The target is Mia14_0446, a small protein of the UPF0235 family. The site approached by this antibody Fv spans several strands and adjoining loops, where a hydrophobic patch lies among positively charged side chains.

Target sequence: MKILVSVIPNSRKSEVIKISDSSFKVKVDAPPVEGKANSRLITILSDYFNVPKSSITIVKGSLSKRKVIEIDDNILNK

Starting antibody: VH: QVQLQESGPGLVKPSQTLSLTCSFSGFSMSSDDFIMGWIRQPSGKGLEWLAHIDYNDDKHYNPSLKSRLTISKDTSKNQVSLKITSVTAADTAVYFCAHEPVIPPYIDYWGQGTLVTVSS VL: DIQMTQSTSSLSASVGDRVTITCRASQSVYFFLNWYQQKPGKAVKLLIYYISSLHSGVPSRFSGSGSGTDYTLTISSLQQEDFATYFCQQEDNDILTFGQGTKLEIK

A model of the two together, with the target as the first chain:
């Protein structure tokens, strides 16, 4: 499954805001430097979707606030 | 009601700096959905994206023009501005300011455009 | 840098025709493919986002499709008011690029 994620770094608290079935706004409580925001994003999405971090891949937009995220479909059988 | 209005010099001489201002209403510069940018269109030609700036003052530029472009915002005036240095006849175009939300990634509002002509 | 190509610069069609406008990307754009309509003297208008989602207020005769590198805008029954230039657009790492545009002329 592929989803669109808009990342807001430097937030006081992490938060996932669902915009649609395939698009999310994610507030990340980490700075947008040295991959910290991306690593924290994967952790936040892992917790939100209740899937392993290894099932989550940034396939596009790794240097952008707008990212395409792939999540392994076999794990989303909830 | 969202409104965007470009203001520009009309005529600029070659080698000068072109300065454009977009005045807007109907949304906040501090909103995490605030992205404003500039697009141009030479007569009878396609659209060329130039730059955008977000609520966090993050800026992005068309790579082919990056060395000549400066985008900025003025929160006290609700304005976004673009400067293009060292202009030539190739910079003659209609210039649009535009708004885009962070998500979805599209341009939802365009200004009517302002013509800038670079001529001796 | 992703290049967007609209190989057809101009199309002529009659009211009631089904019209298809194509756009090719130099690499996959995933969700980030939008379509815009430009008419002389009017603000540019968003038609379609996320490849196939209709923007609010856009007539249902407009549809978008495609995947990978090949994308289309379809007008199922052309109306007089559809006489315009149509642009595809993508965004990659906060860099936006447009196709060259396709001018739709009604005969």
């Amino acid at each position: 499954m592929k989803i669109l994620v808009s990342v807001i770094p430097n937030s006081r608290k992490s938060e996932v805001i669902k915009i649609s079935d395939s698009s999310f706004k994610v507030k990340v409580d980490a700075p947008p430097v040295e991959g910290k925001a991306n690593s924290r994003l994967i952790t936040i999405l892992s917790d939100y979707f209740n899937v392993p971090k290894s099932s989550i891949t940034i396939v596009k937009g790794s240097l952008s606030k707008r990212k395409v995220i792939e999540i392994d479909d076999n794990i989303l059988n909830k | 009601q969202v409104q965007l209005q470009e203001s520009g010099p009309g005529l600029v001489k070659p080698s000068q700096t072109l300065s454009l201002t977009c005045s807007f209403s109907g949304f906040s510069m501090s909103s995490d959905d605030f992205i404003m940018g500039w697009i141009r269109q030479p007569s009878g030609k396609g659209l060329e994206w130039l730059a955008h700036i977000d609520y966090n003052d993050d800026k992005h530029y068309n790579p082919s023009l990056k060395s000549r472009l400066t985008i900025s915002k003025d929160t006290s005036k609700n304005q976004v501005s673009l400067k293009i240095t060292s202009v030539t006849a190739a910079d003659t175009a209609v210039y649009f300011c535009a708004h885009e939300p962070v998500i979805p990634p599209y341009i939802d509002y365009w200004g009517q455009g302002t013509l800038v002509t670079v001529s001796s | 840098d992703i290049q967007m190509t609209q190989s057809t610069s101009s199309l002529s069609a009659s009211v009631g025709d089904r019209v298809t406008i194509t756009c090719r990307a130099s690499q996959s754009v995933y969700f980030f493919l939008n379509w815009y309509q430009q008419k002389p003297g009017k603000a540019v208008k968003l038609l379609i986002y996320y490849i196939s989602s209709l923007h609010s207020g856009v007539p249902s005769r407009f549809s978008g499709s495609g995947s990978g590198t090949d994308y289309t805008l379809t007008i199922s029954s052309l109306q007089q008011e559809d006489f315009a230039t149509y642009f595809c657009q993508q965004e990659d790492n906060d860099i936006l690029t447009f196709g060259q545009g396709t001018k739709l002329e009604i005969k």

Every binding verdict here rests on scoring the interface of a predicted structure, so neither structures nor outcomes are measured. Residues are numbered sequentially along each chain, not by an antibody scheme.

At the start, acidic antibody residues pair with target K25, K65 and R66, while light-chain aromatic rings cover target L4 and V68. Each mutant is made from and compared with the reference, the best design so far.

Q: What follows from heavy-chain I to E at position 35 and N to D at position 56?

A: The modelled interface improves, and this mutant becomes the reference. Heavy-chain I35 only grazes target R66, whereas E35 forms a salt bridge with it. Heavy-chain D56 pairs with target K65 where asparagine has no steady partner, although light-chain D94 loses its own bridge to that lysine. Better charge matching is the likely reason, but neither mutation is tested alone.

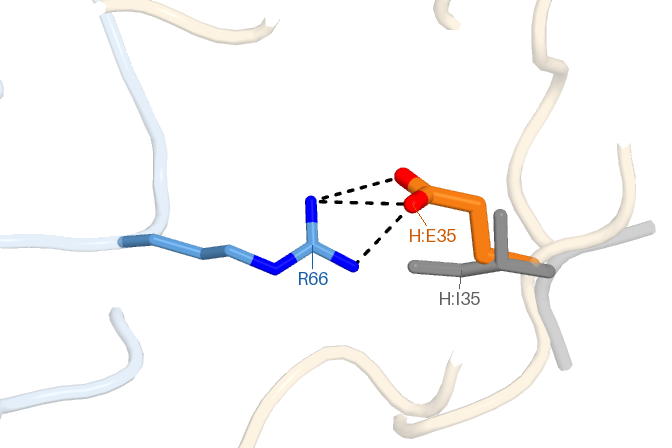
Heavy-chain I to E at position 35 beside target R66, with the old side chain gray, the new one orange and the target blue. Dashes in these pictures mark polar contacts in a single prediction; the text counts only contacts that most of the models share.

Q: What about D to N at both heavy-chain position 56 and light-chain position 94?

A: Predicted affinity falls. Heavy-chain N56 loses the salt bridge to target K65. Light-chain N94 still touches target S64, but gives up the hydrogen bond to it and the reference's bridge to R66. Asparagine is about the size of aspartate, which suggests that the missing charges matter.

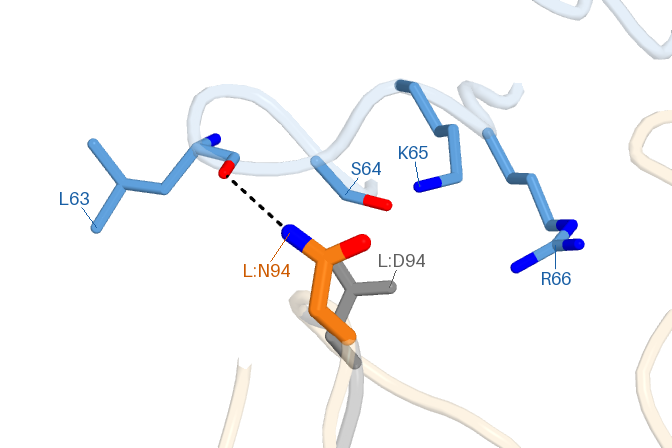
Light-chain D to N at position 94, with target L63, S64, K65 and R66.

Q: How does heavy-chain E to Q at position 100 fare with light-chain E to K at position 91?

A: This mutant is inferior by the score. Both salt bridges to target R66 disappear, and light-chain K91 puts a positive charge beside the arginine, probably repelling it. Light-chain N93 also loses its hold on the target loop from G61 to L63.

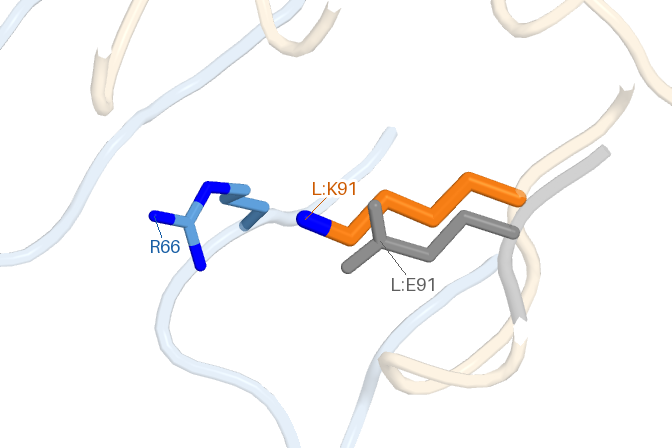
Light-chain E to K at position 91, with target R66.

Q: What happens with heavy-chain E to Y at position 100 and V to E at position 102, plus light-chain V to W at position 29?

A: The combination is expected to hurt. In the reference, heavy-chain E100 and V102 engage target R66 through a salt bridge and a backbone hydrogen bond, while light-chain V29 grazes target K60. Tyrosine cannot keep that bridge, but the mutant has no reliable placement, so its contacts are unknown.

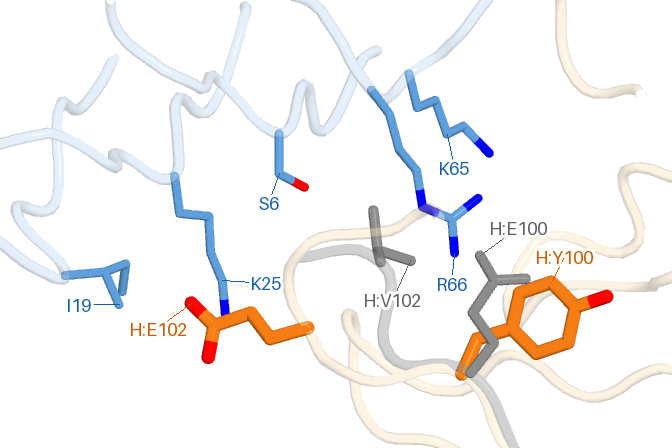
Heavy-chain V to E at position 102 and E to Y at position 100, laid onto the reference pose near target S6, I19, K25, K65 and R66.

Q: And heavy-chain D to S at position 56 with light-chain Y to R at position 30?

A: The modelled interface deteriorates. The mutations remove an acid paired with target K65 and a ring resting on target K2, V59, K60 and V68. Arginine may be unwelcome among those lysines, though the pose is too uncertain to tell.

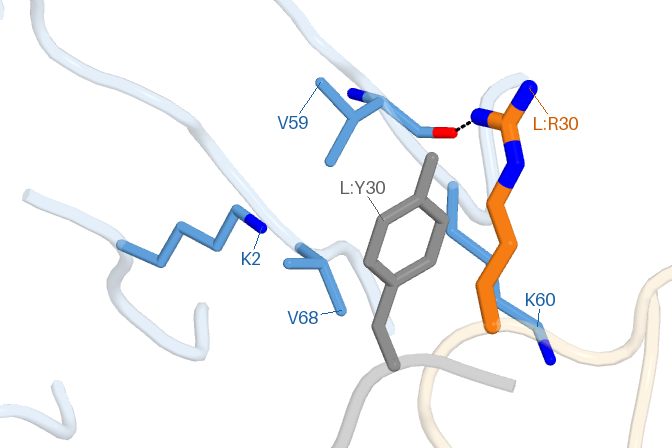
Light-chain Y to R at position 30, with target K2, V59, K60 and V68.

Q: What comes of heavy-chain I to P at position 103 and light-chain D to E at position 94?

A: Predicted affinity falls, and no trustworthy pose emerges. In the reference, heavy-chain I103 lies against target L4 and S6, and light-chain D94 bonds with target S64 and R66. Proline may distort its loop, or the longer acid may fit poorly.

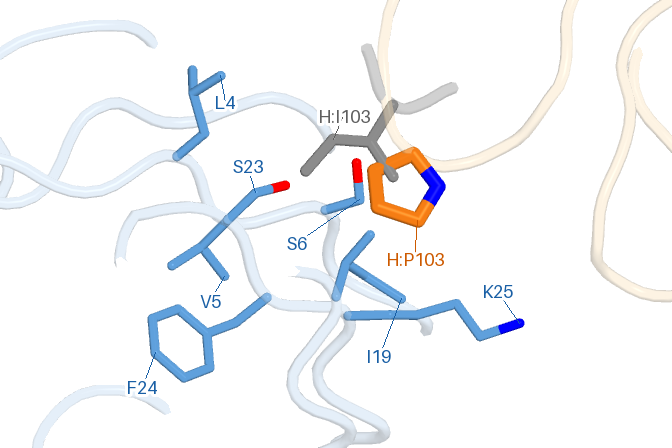
Heavy-chain I to P at position 103, with target residues including L4, S6 and S23.

Q: How about heavy-chain E to D at position 100 and V to W at position 102?

A: By the score, the pair is inferior. Heavy-chain D100 keeps the bridge to target R66, while W102 trades a backbone hydrogen bond for packing against target I8, K65 and R66. The arginine also loses bonds to heavy-chain P101 and light-chain D94, so the bulk may be disturbing its polar partners.

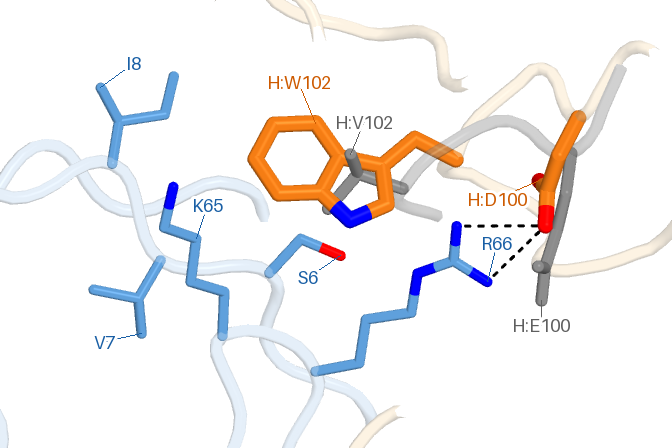
Heavy-chain V to W at position 102 and E to D at position 100, with target residues including I8, K65 and R66.

Q: What do heavy-chain H to Y at position 52 and V to E at position 102 do?

A: They are expected to hurt. Heavy-chain Y52 hydrogen-bonds to target R66, which histidine hardly reaches. Heavy-chain E102 keeps the backbone bond to that arginine, adding a salt bridge to it and a hydrogen bond to target S6. These gains do not explain the outcome.

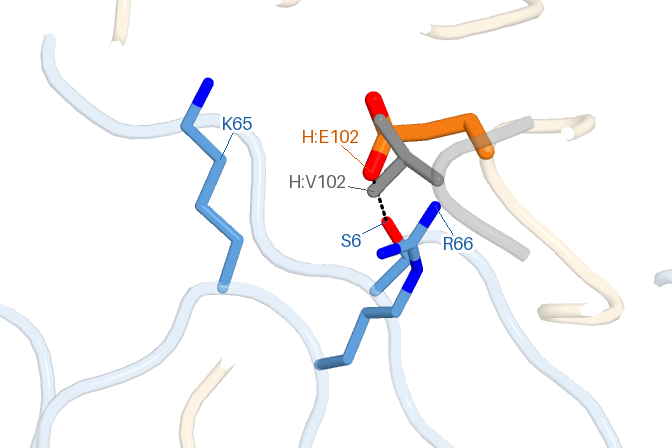
Heavy-chain V to E at position 102, with target S6, K65 and R66.

Q: What results from heavy-chain P to W at position 105, with light-chain Y to F at position 30 and D to W at position 92?

A: The modelled interface deteriorates. Heavy-chain W105 spreads beyond proline's contact with target R66 to L4, V5, S6 and K67. Light-chain F30 loses target V68, and light-chain W92 stays on target K60. Hydrogen bonds from heavy-chain V102 to target R66 and light-chain N93 to target S62 vanish, perhaps displaced by the larger rings.

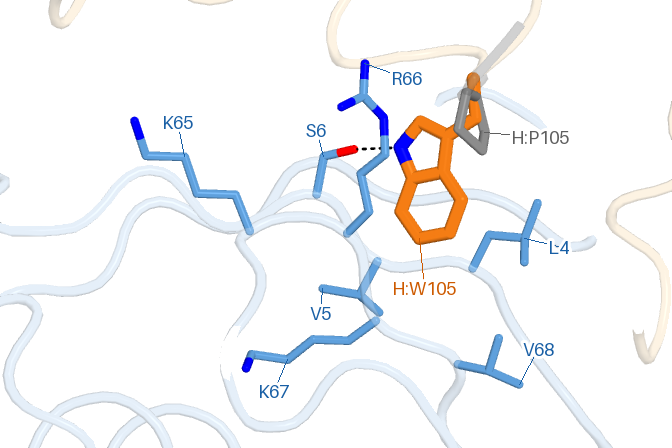
Heavy-chain P to W at position 105, with target L4 to S6 and K65 to V68.

Q: What about light-chain F to I at position 31 and E to D at position 91?

A: Predicted affinity holds about level, so the reference stays. Light-chain F31 covers target K2, I3, L4 and V68, while isoleucine reaches only L4. Light-chain D91 loses packing on target R66 but keeps the salt bridge, suggesting that a shorter acid can serve here.

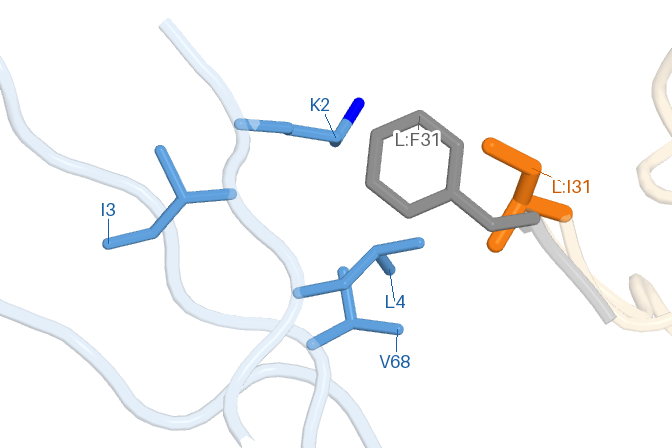
Light-chain F to I at position 31, with target K2, I3, L4 and V68.

Q: How does heavy-chain E to Q at position 100 fare with light-chain F to D at position 32?

A: The mutant is roughly equal by the score and is not kept. Heavy-chain Q100 loses the bridge to target R66. Light-chain D32 abandons the ring's contacts with target L4, R66 and V68 and merely brushes K60. Light-chain D92 gains a bond to the backbone of target G61, but the contacts do not really explain why the losses are tolerated.

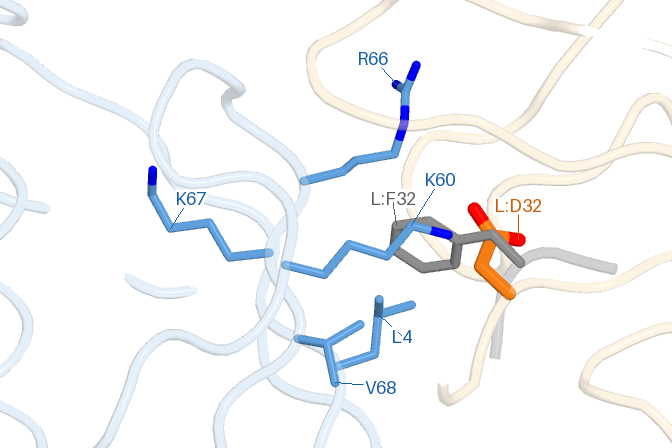
Light-chain F to D at position 32, with target residues including L4, K60, R66 and V68.

Q: And light-chain Y to F at position 30 with E to D at position 91?

A: The modelled interface rates about the same, and the reference stands. Light-chain F30 keeps target K2 and K60 but loses V59 and V68. Light-chain D91 retains the bridge to target R66 and adds a backbone hydrogen bond to K60, possibly offsetting losses that include heavy-chain E100's salt bridge.

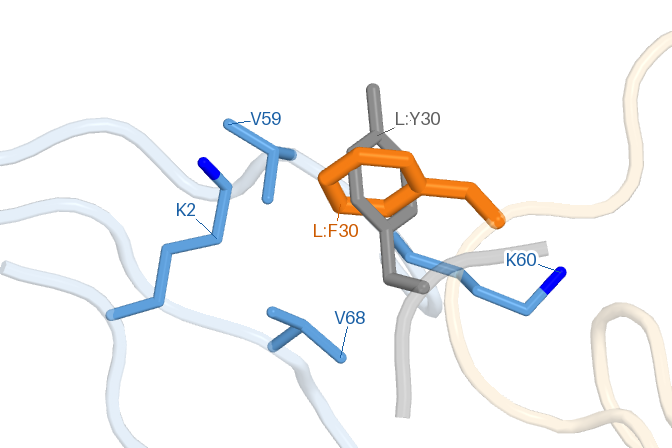
Light-chain Y to F at position 30, with target K2, V59, K60 and V68.

Q: What follows from heavy-chain D to S at position 32 and light-chain F to Y at position 31?

A: Predicted affinity falls. Heavy-chain S32 still touches target I8 but loses the packing and salt bridge with K25. Light-chain Y31 loses target I3, and neighbouring Y30 slips off target K2, V59 and V68. Either set of losses could outweigh the new heavy-chain contacts with target K65.

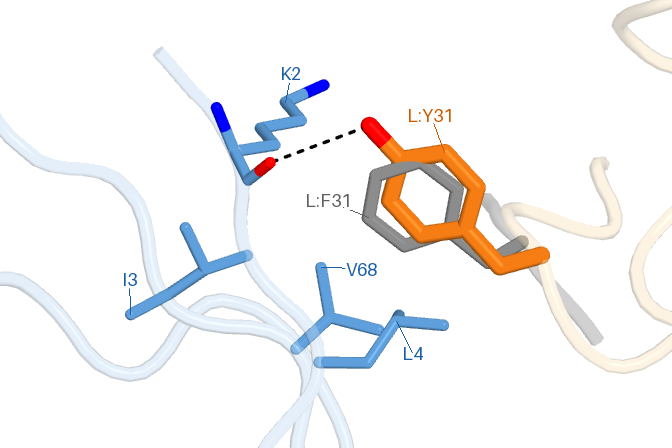
Light-chain F to Y at position 31, with target K2, I3, L4 and V68.

Q: What happens with heavy-chain S to D at position 30 and V to Q at position 102, plus light-chain I to V at position 51?

A: This mutant is superior by the score and becomes the reference. Heavy-chain Q102 hydrogen-bonds to target R66 in place of valine's backbone bond, while heavy-chain P101 loses its own bond there. The other mutated positions have no steady target contact before or after. A neutral amide may suit an arginine already ringed by acids, but its contribution is not isolated.

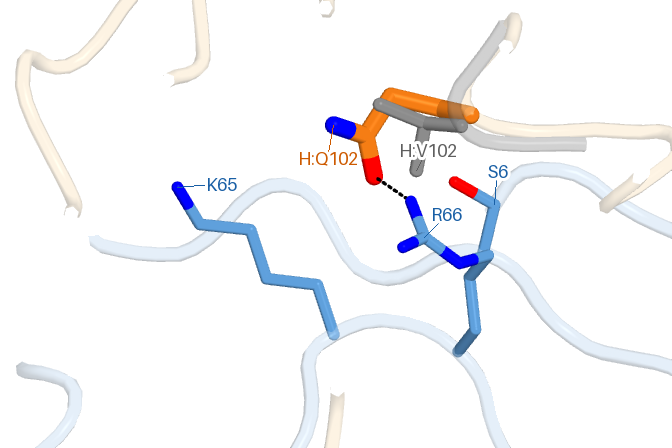
Heavy-chain V to Q at position 102, with target S6, K65 and R66.

Q: How about heavy-chain Y to Q at position 55 and light-chain N to H at position 93?

A: Predicted affinity falls sharply, and the antibody cannot be placed with confidence. In the reference, heavy-chain Y55 only skims target I8, P9 and K65, whereas light-chain N93 nestles against target G61 and L63 and hydrogen-bonds to the backbone of S62 and L63. Disrupting that fit is a plausible but unproven cause.

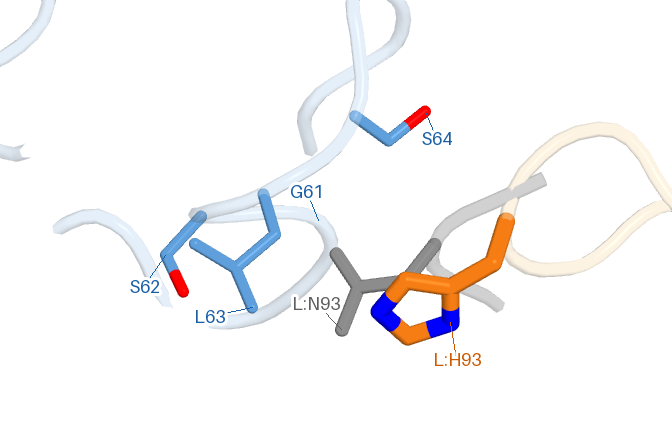
Light-chain N to H at position 93, with target G61, S62, L63 and S64.

Q: What comes of heavy-chain P to R at position 101 and Y to A at position 106?

A: The pair is expected to help, and both mutations enter the reference. Heavy-chain P101 grazes target R66, while Y106 and both replacements have no steady target contact, so the effect may come through loop shape. Heavy-chain D32 and P104 gain packing on target K25 and L4 respectively, and light-chain V29 gains a backbone hydrogen bond to target K60. Light-chain Y30 and F31 lose some packing.

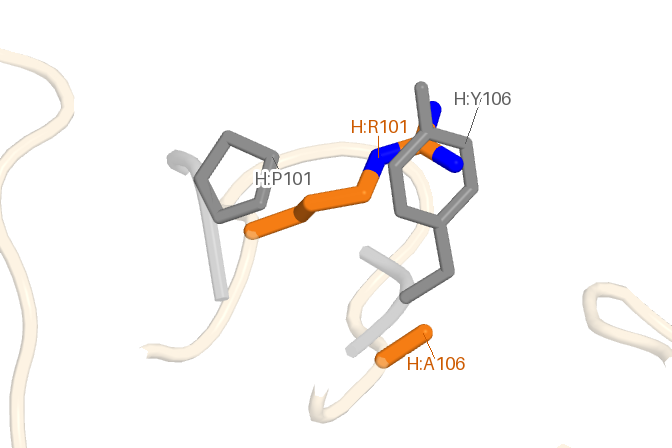
Heavy-chain P to R at position 101 and Y to A at position 106, with no target residue close enough to draw.

This last mutant is the best overall. It carries heavy-chain D30, E35, D56, R101, Q102 and A106, plus light-chain V51. It is far superior to the start by the score, and its predicted interface is moderately confident.

Final antibody: VH: QVQLQESGPGLVKPSQTLSLTCSFSGFSMDSDDFEMGWIRQPSGKGLEWLAHIDYDDDKHYNPSLKSRLTISKDTSKNQVSLKITSVTAADTAVYFCAHERQIPPAIDYWGQGTLVTVSS VL: DIQMTQSTSSLSASVGDRVTITCRASQSVYFFLNWYQQKPGKAVKLLIYYVSSLHSGVPSRFSGSGSGTDYTLTISSLQQEDFATYFCQQEDNDILTFGQGTKLEIK

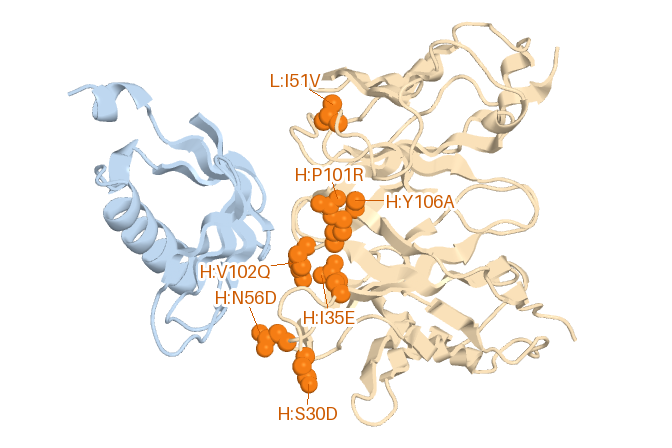
The whole final complex, with the target pale blue, the antibody pale orange and side chains that differ from the start as orange spheres.

The predictions favor acids facing the target's positive charges: heavy-chain 32 for K25, heavy-chain 54, 56 and 58 for K65, and light-chain 92 for K60. Target R66 takes acids at heavy-chain 35 and 100 and light-chain 91 and 94, with neutral glutamine at heavy-chain 102. The favored design also keeps light-chain N93 against the target's loop backbone, and covers the patch around target L4 and V68 with heavy-chain I103 and P104 and light-chain rings at 31, 32 and 50. Some combinations tolerate losing the ring at light-chain 31 or 32, or the acid at heavy-chain 100.

The predictions disfavor mutants that put positive charges at light-chain 30 or 91, remove acids at heavy-chain 32 or 56, or place tryptophan at heavy-chain 102 or 105 or glutamate at 102. Replacing heavy-chain Y55 and light-chain N93 together fares especially badly. All these lessons come from combined mutations, and added contacts alone do not guarantee higher predicted affinity.